# Mutating a minibinder against a DfrB dihydrofolate reductase

The target is a DfrB family trimethoprim-resistant dihydrofolate reductase from Hyphomicrobiales.

Target sequence: MAILSALSAAGYAIEAPHKFRILDRVTKISGSSWTGRVVGFYSTKLTPTGYCVESENEPGSVQIYPEAALRTCDGGANG

Starting binder: GSENVFDQVTRALETLMEQGGLTEQMKENAKESLEHAEEILEAAKKFGDSDKLVRRLAKMVTAYRKVIAKIEEEEEENQ

Structure prediction before any mutation:
């Protein structure tokens, strides 16, 4: 909520269609088997849609990525 | 709270460095995010974004550099 509050400083939540939502599990499109959860969004002129992602196994390890660098994890139903 | 998202990332990284137990995966992830953060910072300077945004991005860049440096210190201690 605090992160969304910062993004809504203009009196409205950022409404660009976000491919991922807060707490979605995501991974990098290329290479490594790293997994994280979305904890925030950013938007800059260079990167109109960006995500703050916290590594699942390493609380506090937050990365920033443009939307194109991420994909959802195959979460599989639990089942 | 209406804390800016880049300030939140910076604070998370500072807390992470206090916890210890930093890993090689964290170093790789921090290097990727540092590259993105540096690109965003340089674009903000080039396009004349606010001083406040530039300072926030610079702090975040510094935090990523510190994470990487701390991991490299731990590697030297382990020889």
């Amino acid at each position: 909520m605090a992160i969304l509050s910062a993004l809504s400083a203009a009196g409205y939540a950022i409404e660009a269609p976000h491919k991922f939502r807060i707490l979605d599990r995501v991974t990098k499109i290329s290479g490594s088997s790293w997994t994280g959860r979305v904890v925030g969004f950013y938007s800059t002129k260079l990167t109109p849609t960006g995500y703050c992602v916290e590594s699942e196994n390493e609380p506090g390890s937050v990365q920033i990525y443009p939307e194109a660098a991420l994909r959802t994890c195959d979460g599989g139903a639990n089942g | 709270g209406s804390e800016n998202v880049f300030d939140q990332v910076t604070r998370a990284l500072e807390t992470l460095m206090e916890q210890g137990g930093l890993t090689e995966q964290m170093k790789e992830n921090a290097k990727e995010s540092l590259e993105h953060a540096e690109e965003i910072l340089e674009a903000a300077k080039k396009f004349g974004d606010s001083d406040k945004l530039v300072r926030r991005l610079a702090k975040m860049v510094t935090a990523y550099r510190k994470v990487i440096a701390k991991i490299e210190e731990e590697e030297e201690e382990n020889q």

All structures and changes in binding here are predictions, not measurements.

## Variant 1

The binder takes E to W at position 3 and H to M at position 36, and comes out far behind the starting baseline in the prediction. Binder E3 has no steady contact, while H36, in helix 2, rests on target I64 and P66. The variant cannot be placed reliably, so the cause is unclear.

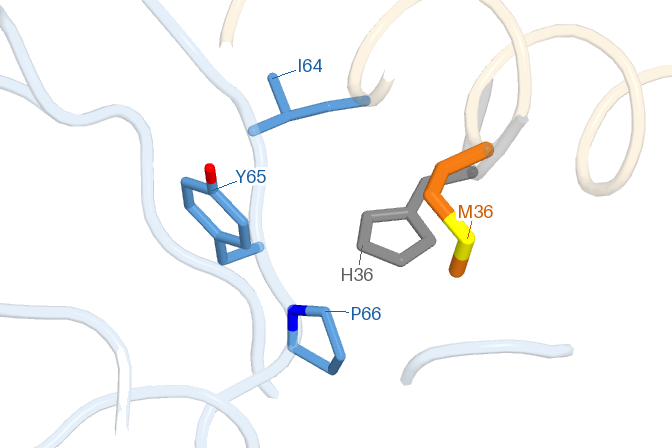
H to M at position 36, overlaid on the earlier pose, with the old side chain gray, the new orange, and target I64, Y65 and P66 blue. Each close-up shows one of several predicted models, with close polar atoms joined by dashes; the text follows the consensus of the predictions, so the two can differ.

## Variant 2

A to K at position 12, E to D at position 32 and V to I at position 54 together come out ahead. In helix 1, binder K12 reaches further than alanine, forming a salt bridge with target E54 and lying against target V62. The shorter D32 keeps the salt bridge to target K28 and trades a hydrogen bond with target Y65 for packing. Binder I54 makes no steady contact, though binder M60 now meets target I64. Credit cannot be divided, and all three mutations enter the baseline.

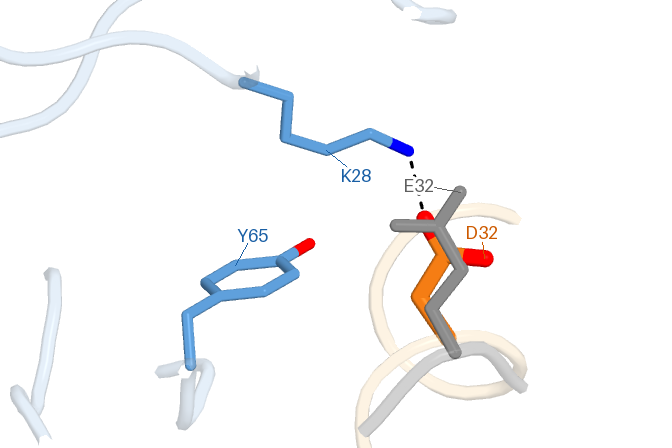
E to D at position 32, beside target K28 and Y65.

## Variant 3

With N to F at position 29 and A to V at position 37, the design falls far behind. Baseline N29 hydrogen-bonds to target W34 and touches target Q63, while A37 grazes target I64. No dependable pose emerges; the larger side chains may crowd helix 2 against the target.

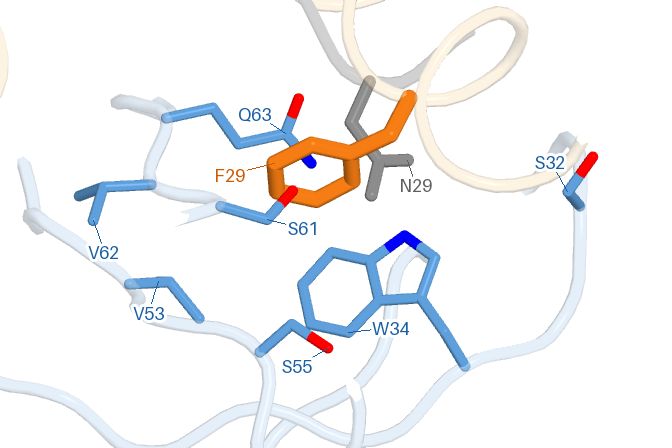
N to F at position 29, near target W34, S61 and Q63.

## Variant 4

The mutations are F to R at position 6, V to A at position 9 and Q to M at position 25. The prediction puts them far behind. In the baseline, F6 covers target Y42 and T44, V9 meets target C52 and V62, and Q25 touches target E58. The new pose is uncertain, but lost hydrophobic surface on helix 1 is a plausible cause.

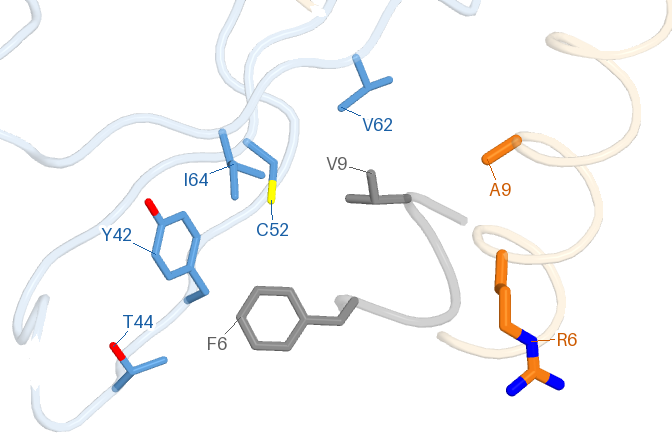
F to R at position 6 and V to A at position 9, overlaid on the earlier pose near target Y42, C52 and V62.

## Variant 5

Combining S to R at position 2, K to I at position 12, M to F at position 26 and N to E at position 29 leaves the design far behind, without a credible pose. Isoleucine cannot keep the salt bridge to target E54. Binder M26 lies on target E58 and S61, where a rigid ring may fit poorly.

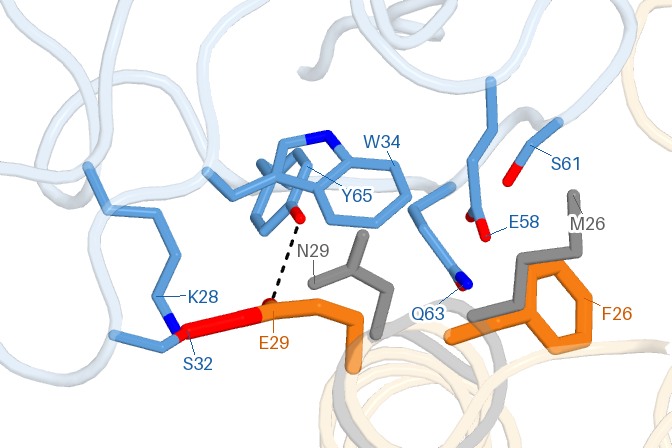
N to E at position 29 and M to F at position 26, near target W34, E58 and Q63.

## Variant 6

Q to N at position 25 and A to M at position 37 come out far behind. Binder N25 adds a hydrogen bond to target E58, and M37 presses on target I64. However, binder F6, N29 and D32 lose packing with target T44, Q63 and Y65 respectively, suggesting that bulk at position 37 shifts the binder.

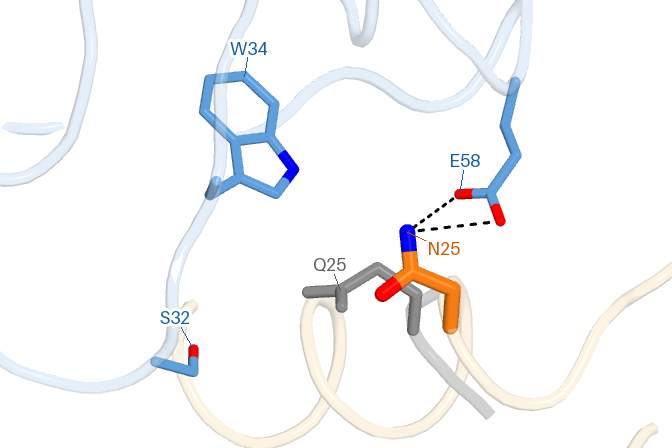
Q to N at position 25, beside target S32, W34 and E58.

## Variant 7

This variant carries V to I at position 9, Q to F at position 25, A to G at position 37 and F to H at position 47. It lands far behind. Baseline V9 sits against target C52 and V62, and F47 against target K45. With no trustworthy new pose, the contacts offer no explanation.

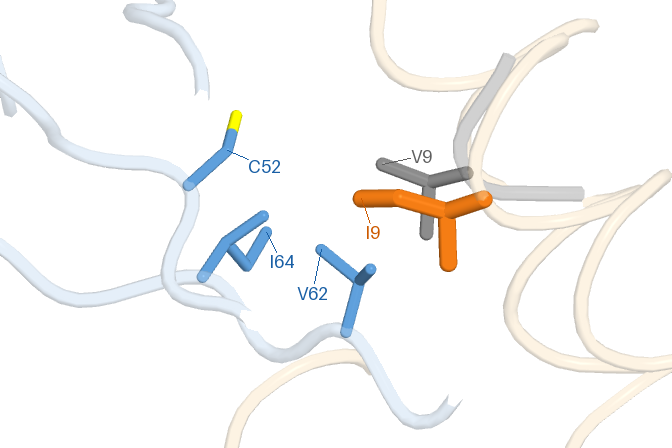
V to I at position 9, near target C52, V62 and I64.

## Variant 8

D to K at position 32 and E to V at position 39 put the design far behind. Baseline D32 pairs with target K28, whereas E39 only brushes target L46. Repulsion between lysines is a reasonable guess, although the variant's placement is unresolved.

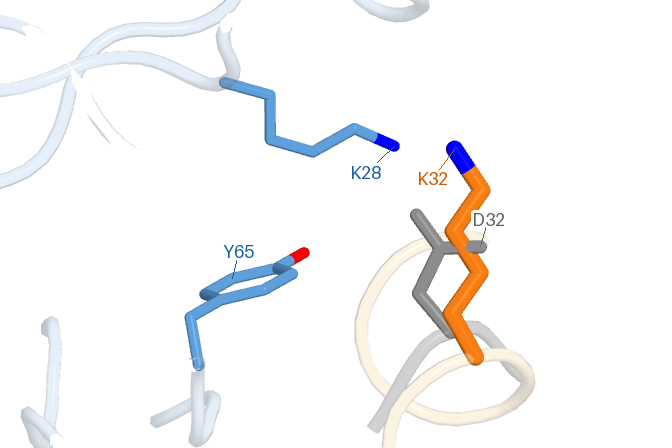
D to K at position 32, overlaid on the earlier pose beside target K28 and Y65.

## Variant 9

After A to L at position 37, F to E at position 47 and D to T at position 49, the binder trails far behind and has no reliable pose. Baseline F47 and D49 hold target K45 through packing and a salt bridge. Disturbing them could hurt, as could crowding target I64 with leucine.

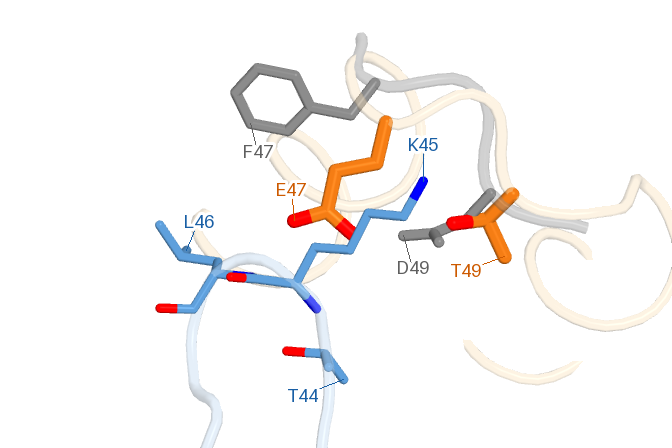
F to E at position 47 and D to T at position 49, overlaid on the earlier pose near target K45.

## Variant 10

Q to Y at position 8 and I to L at position 40 come out ahead in the prediction. Binder Y8 reaches target C52, where glutamine had no steady partner. Binder L40 keeps target Y42 and T44 and adds target L46. Broader nonpolar packing apparently outweighs the lost salt bridge from binder K12 to target E54. Both mutations join the baseline.

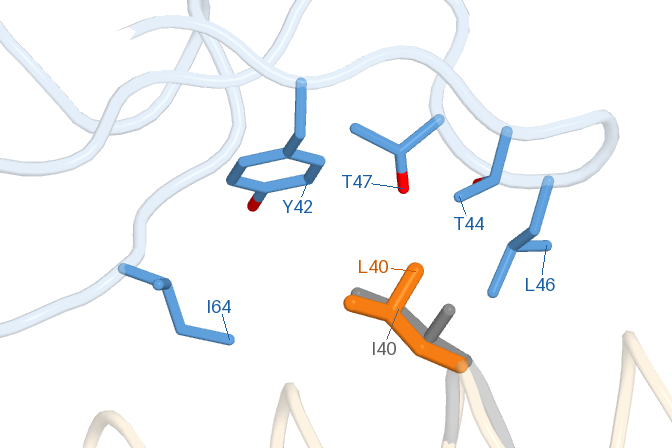
I to L at position 40, among target Y42, T44 and L46.

## Variant 11

L to Y at position 16, N to T at position 29, E to D at position 39 and A to W at position 43 finish behind. Binder Y16 and T29 add hydrogen bonds to target E58 and Q63, and K12 regains its salt bridge, while Q25 leaves target E58. These mostly added contacts do not explain the decline.

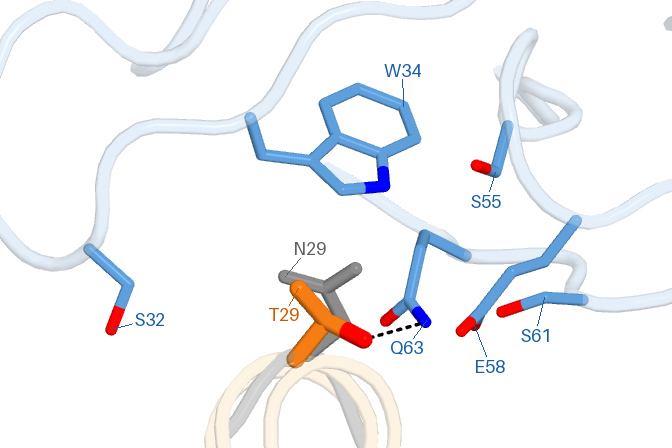
N to T at position 29, near target W34 and Q63.

## Variant 12

The binder takes K to Q at position 12, L to V at position 13, A to P at position 37 and L to M at position 40. It comes out far behind, its placement uncertain. Baseline K12 and L13 both touch target V62, and that packing may suffer. Proline, lacking a backbone hydrogen-bond donor, may also distort helix 2.

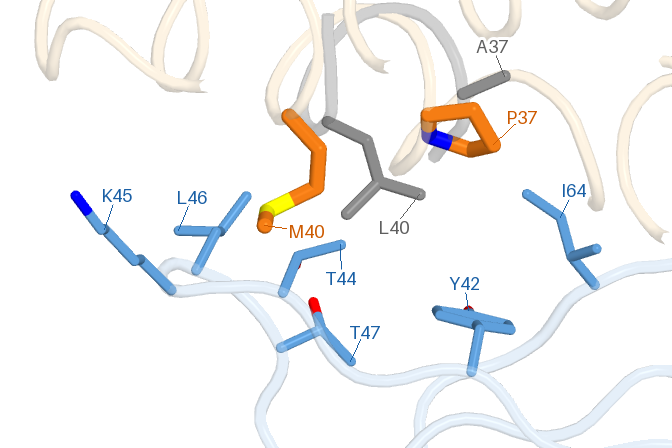
L to M at position 40 and A to P at position 37, overlaid on the earlier pose near target Y42, L46 and I64.

## Variant 13

V to L at position 5, Q to Y at position 25, N to Q at position 29 and Y to F at position 64 fall behind. Binder L5 spreads onto target F41 and Y42, but Y25 largely leaves target E58 and Q29 loses target W34. Binder F64 meets target I64 but lacks the hydroxyl that bonded to the backbone of target V62. The losses seem to outweigh the new packing.

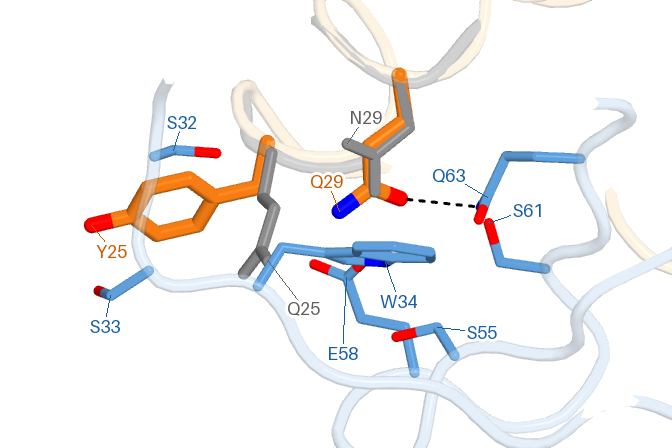
N to Q at position 29 and Q to Y at position 25, near target W34, E58 and Q63.

## Variant 14

With Y to L at position 8 and A to L at position 43, the design drops far behind. Binder L8 loses target C52, and L43 stays on target L46. Binder H36 slips off target T47 and Y65. The salt bridge from binder K12 returns, but apparently cannot offset the lost packing.

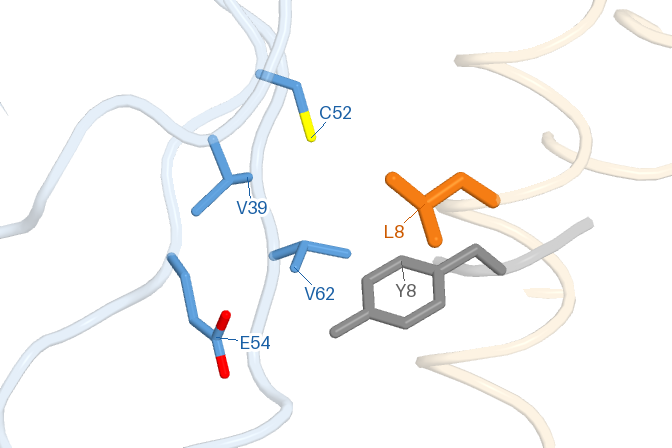
Y to L at position 8, near target V39, C52 and E54.

## Variant 15

V to A at position 5, K to G at position 12, L to E at position 40 and F to Y at position 47 come out far behind. Helix 1 gives up much of its packing on target G40, C52 and V62. Binder E40 hydrogen-bonds to target T44 and T47 but leaves target Y42, and partly burying its charge may be costly.

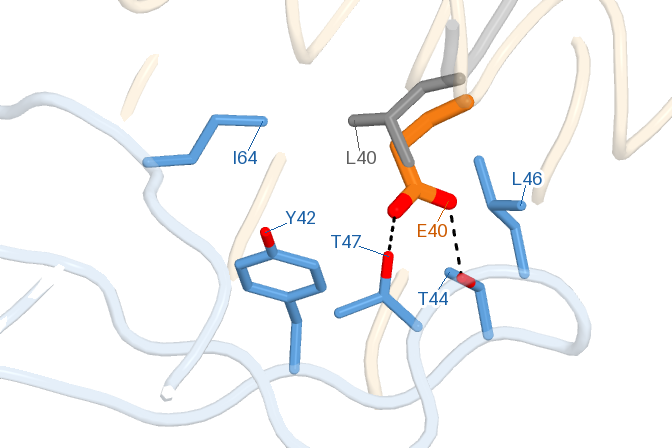
L to E at position 40, among target Y42, T44 and T47.

## Variant 16

D to G at position 32, H to N at position 36, A to G at position 37 and D to E at position 49 come out about level, and the baseline stays. The salt bridges to target K28 and K45 disappear, as do binder H36's contacts with target Y42, T47, Y65 and P66. New hydrogen bonds from binder N36 and E49 to the backbone of target I64 and K45 may compensate.

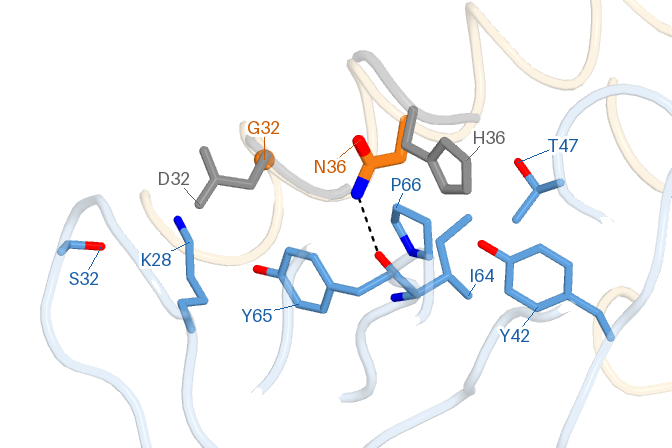
H to N at position 36 and D to G at position 32, near target K28, I64 and Y65.

## Variant 17

Pairing F to M at position 6 with H to N at position 36 sends the design far behind. Binder M6 keeps target Y42 but loses target T44. Binder N36 again bonds to the backbone of target I64, now without packing, while binder S33 loses its own bond there. Since N36 is tolerated in variant 16, losing F6 is suspect, though the accompanying mutations differ.

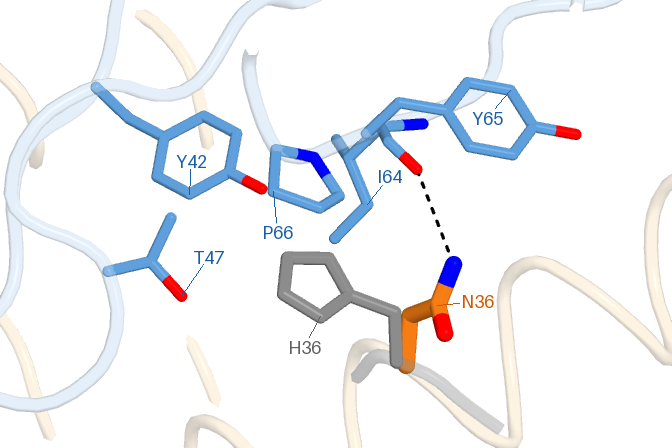
H to N at position 36, near target Y42, I64 and P66.

## Variant 18

V to A at position 9, L to I at position 16, E to G at position 39 and Y to K at position 64 end up behind. Binder I16 keeps target G60 but loses target S61. Binder K64 bonds to target Q63 instead of the backbone of target V62, and binder F6 and Y8 shift partners. Any of these rearrangements could contribute.

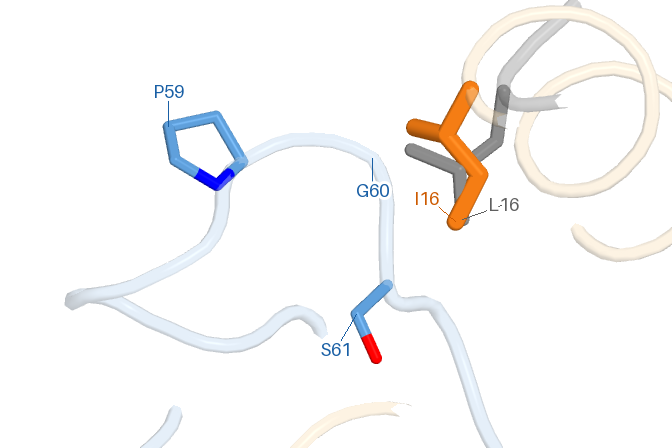
L to I at position 16, beside target P59, G60 and S61.

## Variant 19

N to L at position 29, H to I at position 36, A to G at position 37 and F to L at position 47 come out ahead and become the baseline. Binder L29 keeps target W34 and Q63, and I36 keeps target I64 and Y65 while giving up histidine's other contacts. Nonpolar side chains plausibly suit these partly aromatic surfaces. Binder G37 still only skims target I64. Binder L47 adds target L46, and binder residues 47 to 49 form hydrogen bonds involving backbone with target K45, replacing the salt bridge.

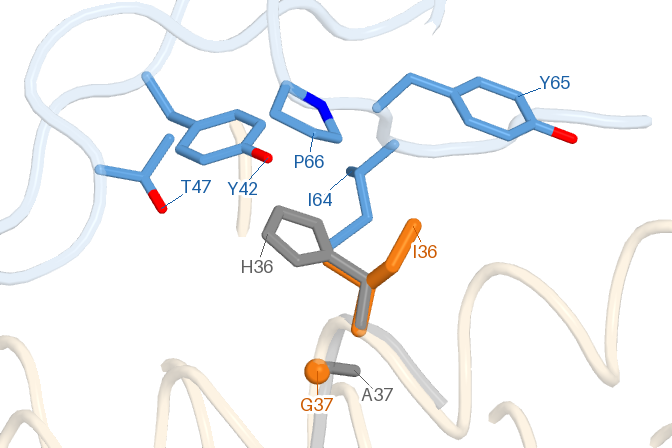
H to I at position 36 and A to G at position 37, near target I64 and Y65.

## The resulting design and what the target favors

Variant 19 is the best overall, far ahead of the start in the prediction and with a confidently modelled interface. It carries the mutations of variants 2, 10 and 19.

Final binder: GSENVFDYVTRKLETLMEQGGLTEQMKELAKDSLEIGEELLEAAKKLGDSDKLIRRLAKMVTAYRKVIAKIEEEEEENQ

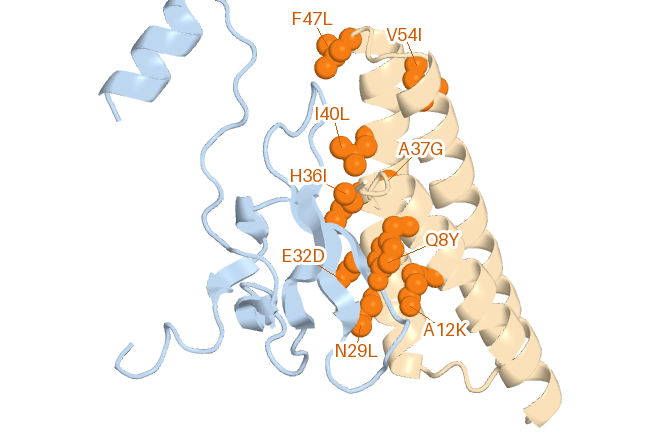
The final complex, with the target pale blue, the binder pale orange and side chains differing from the start as orange spheres.

The predictions favor nonpolar packing across the target's strands and neighboring loops, though no mutation is tested alone. On binder helix 1, that means aromatics at positions 6 and 8 for target Y42 and C52, valines at 5 and 9, and leucine at 16. On helix 2, they favor aliphatic side chains at 29, 36, 40 and 47, covering target W34, I64, Y42 and L46.

The favored polar contacts are hydrogen bonds to the target backbone from binder S33, D49 and Y64. An acid at binder position 32 suits target K28, but individual salt bridges appear replaceable. Changes to avoid in the binder, as far as the predictions go, are anything larger than alanine at 37, charges at 6, 29 or 40, lysine at 32, and thinning the hydrophobic face of helix 1.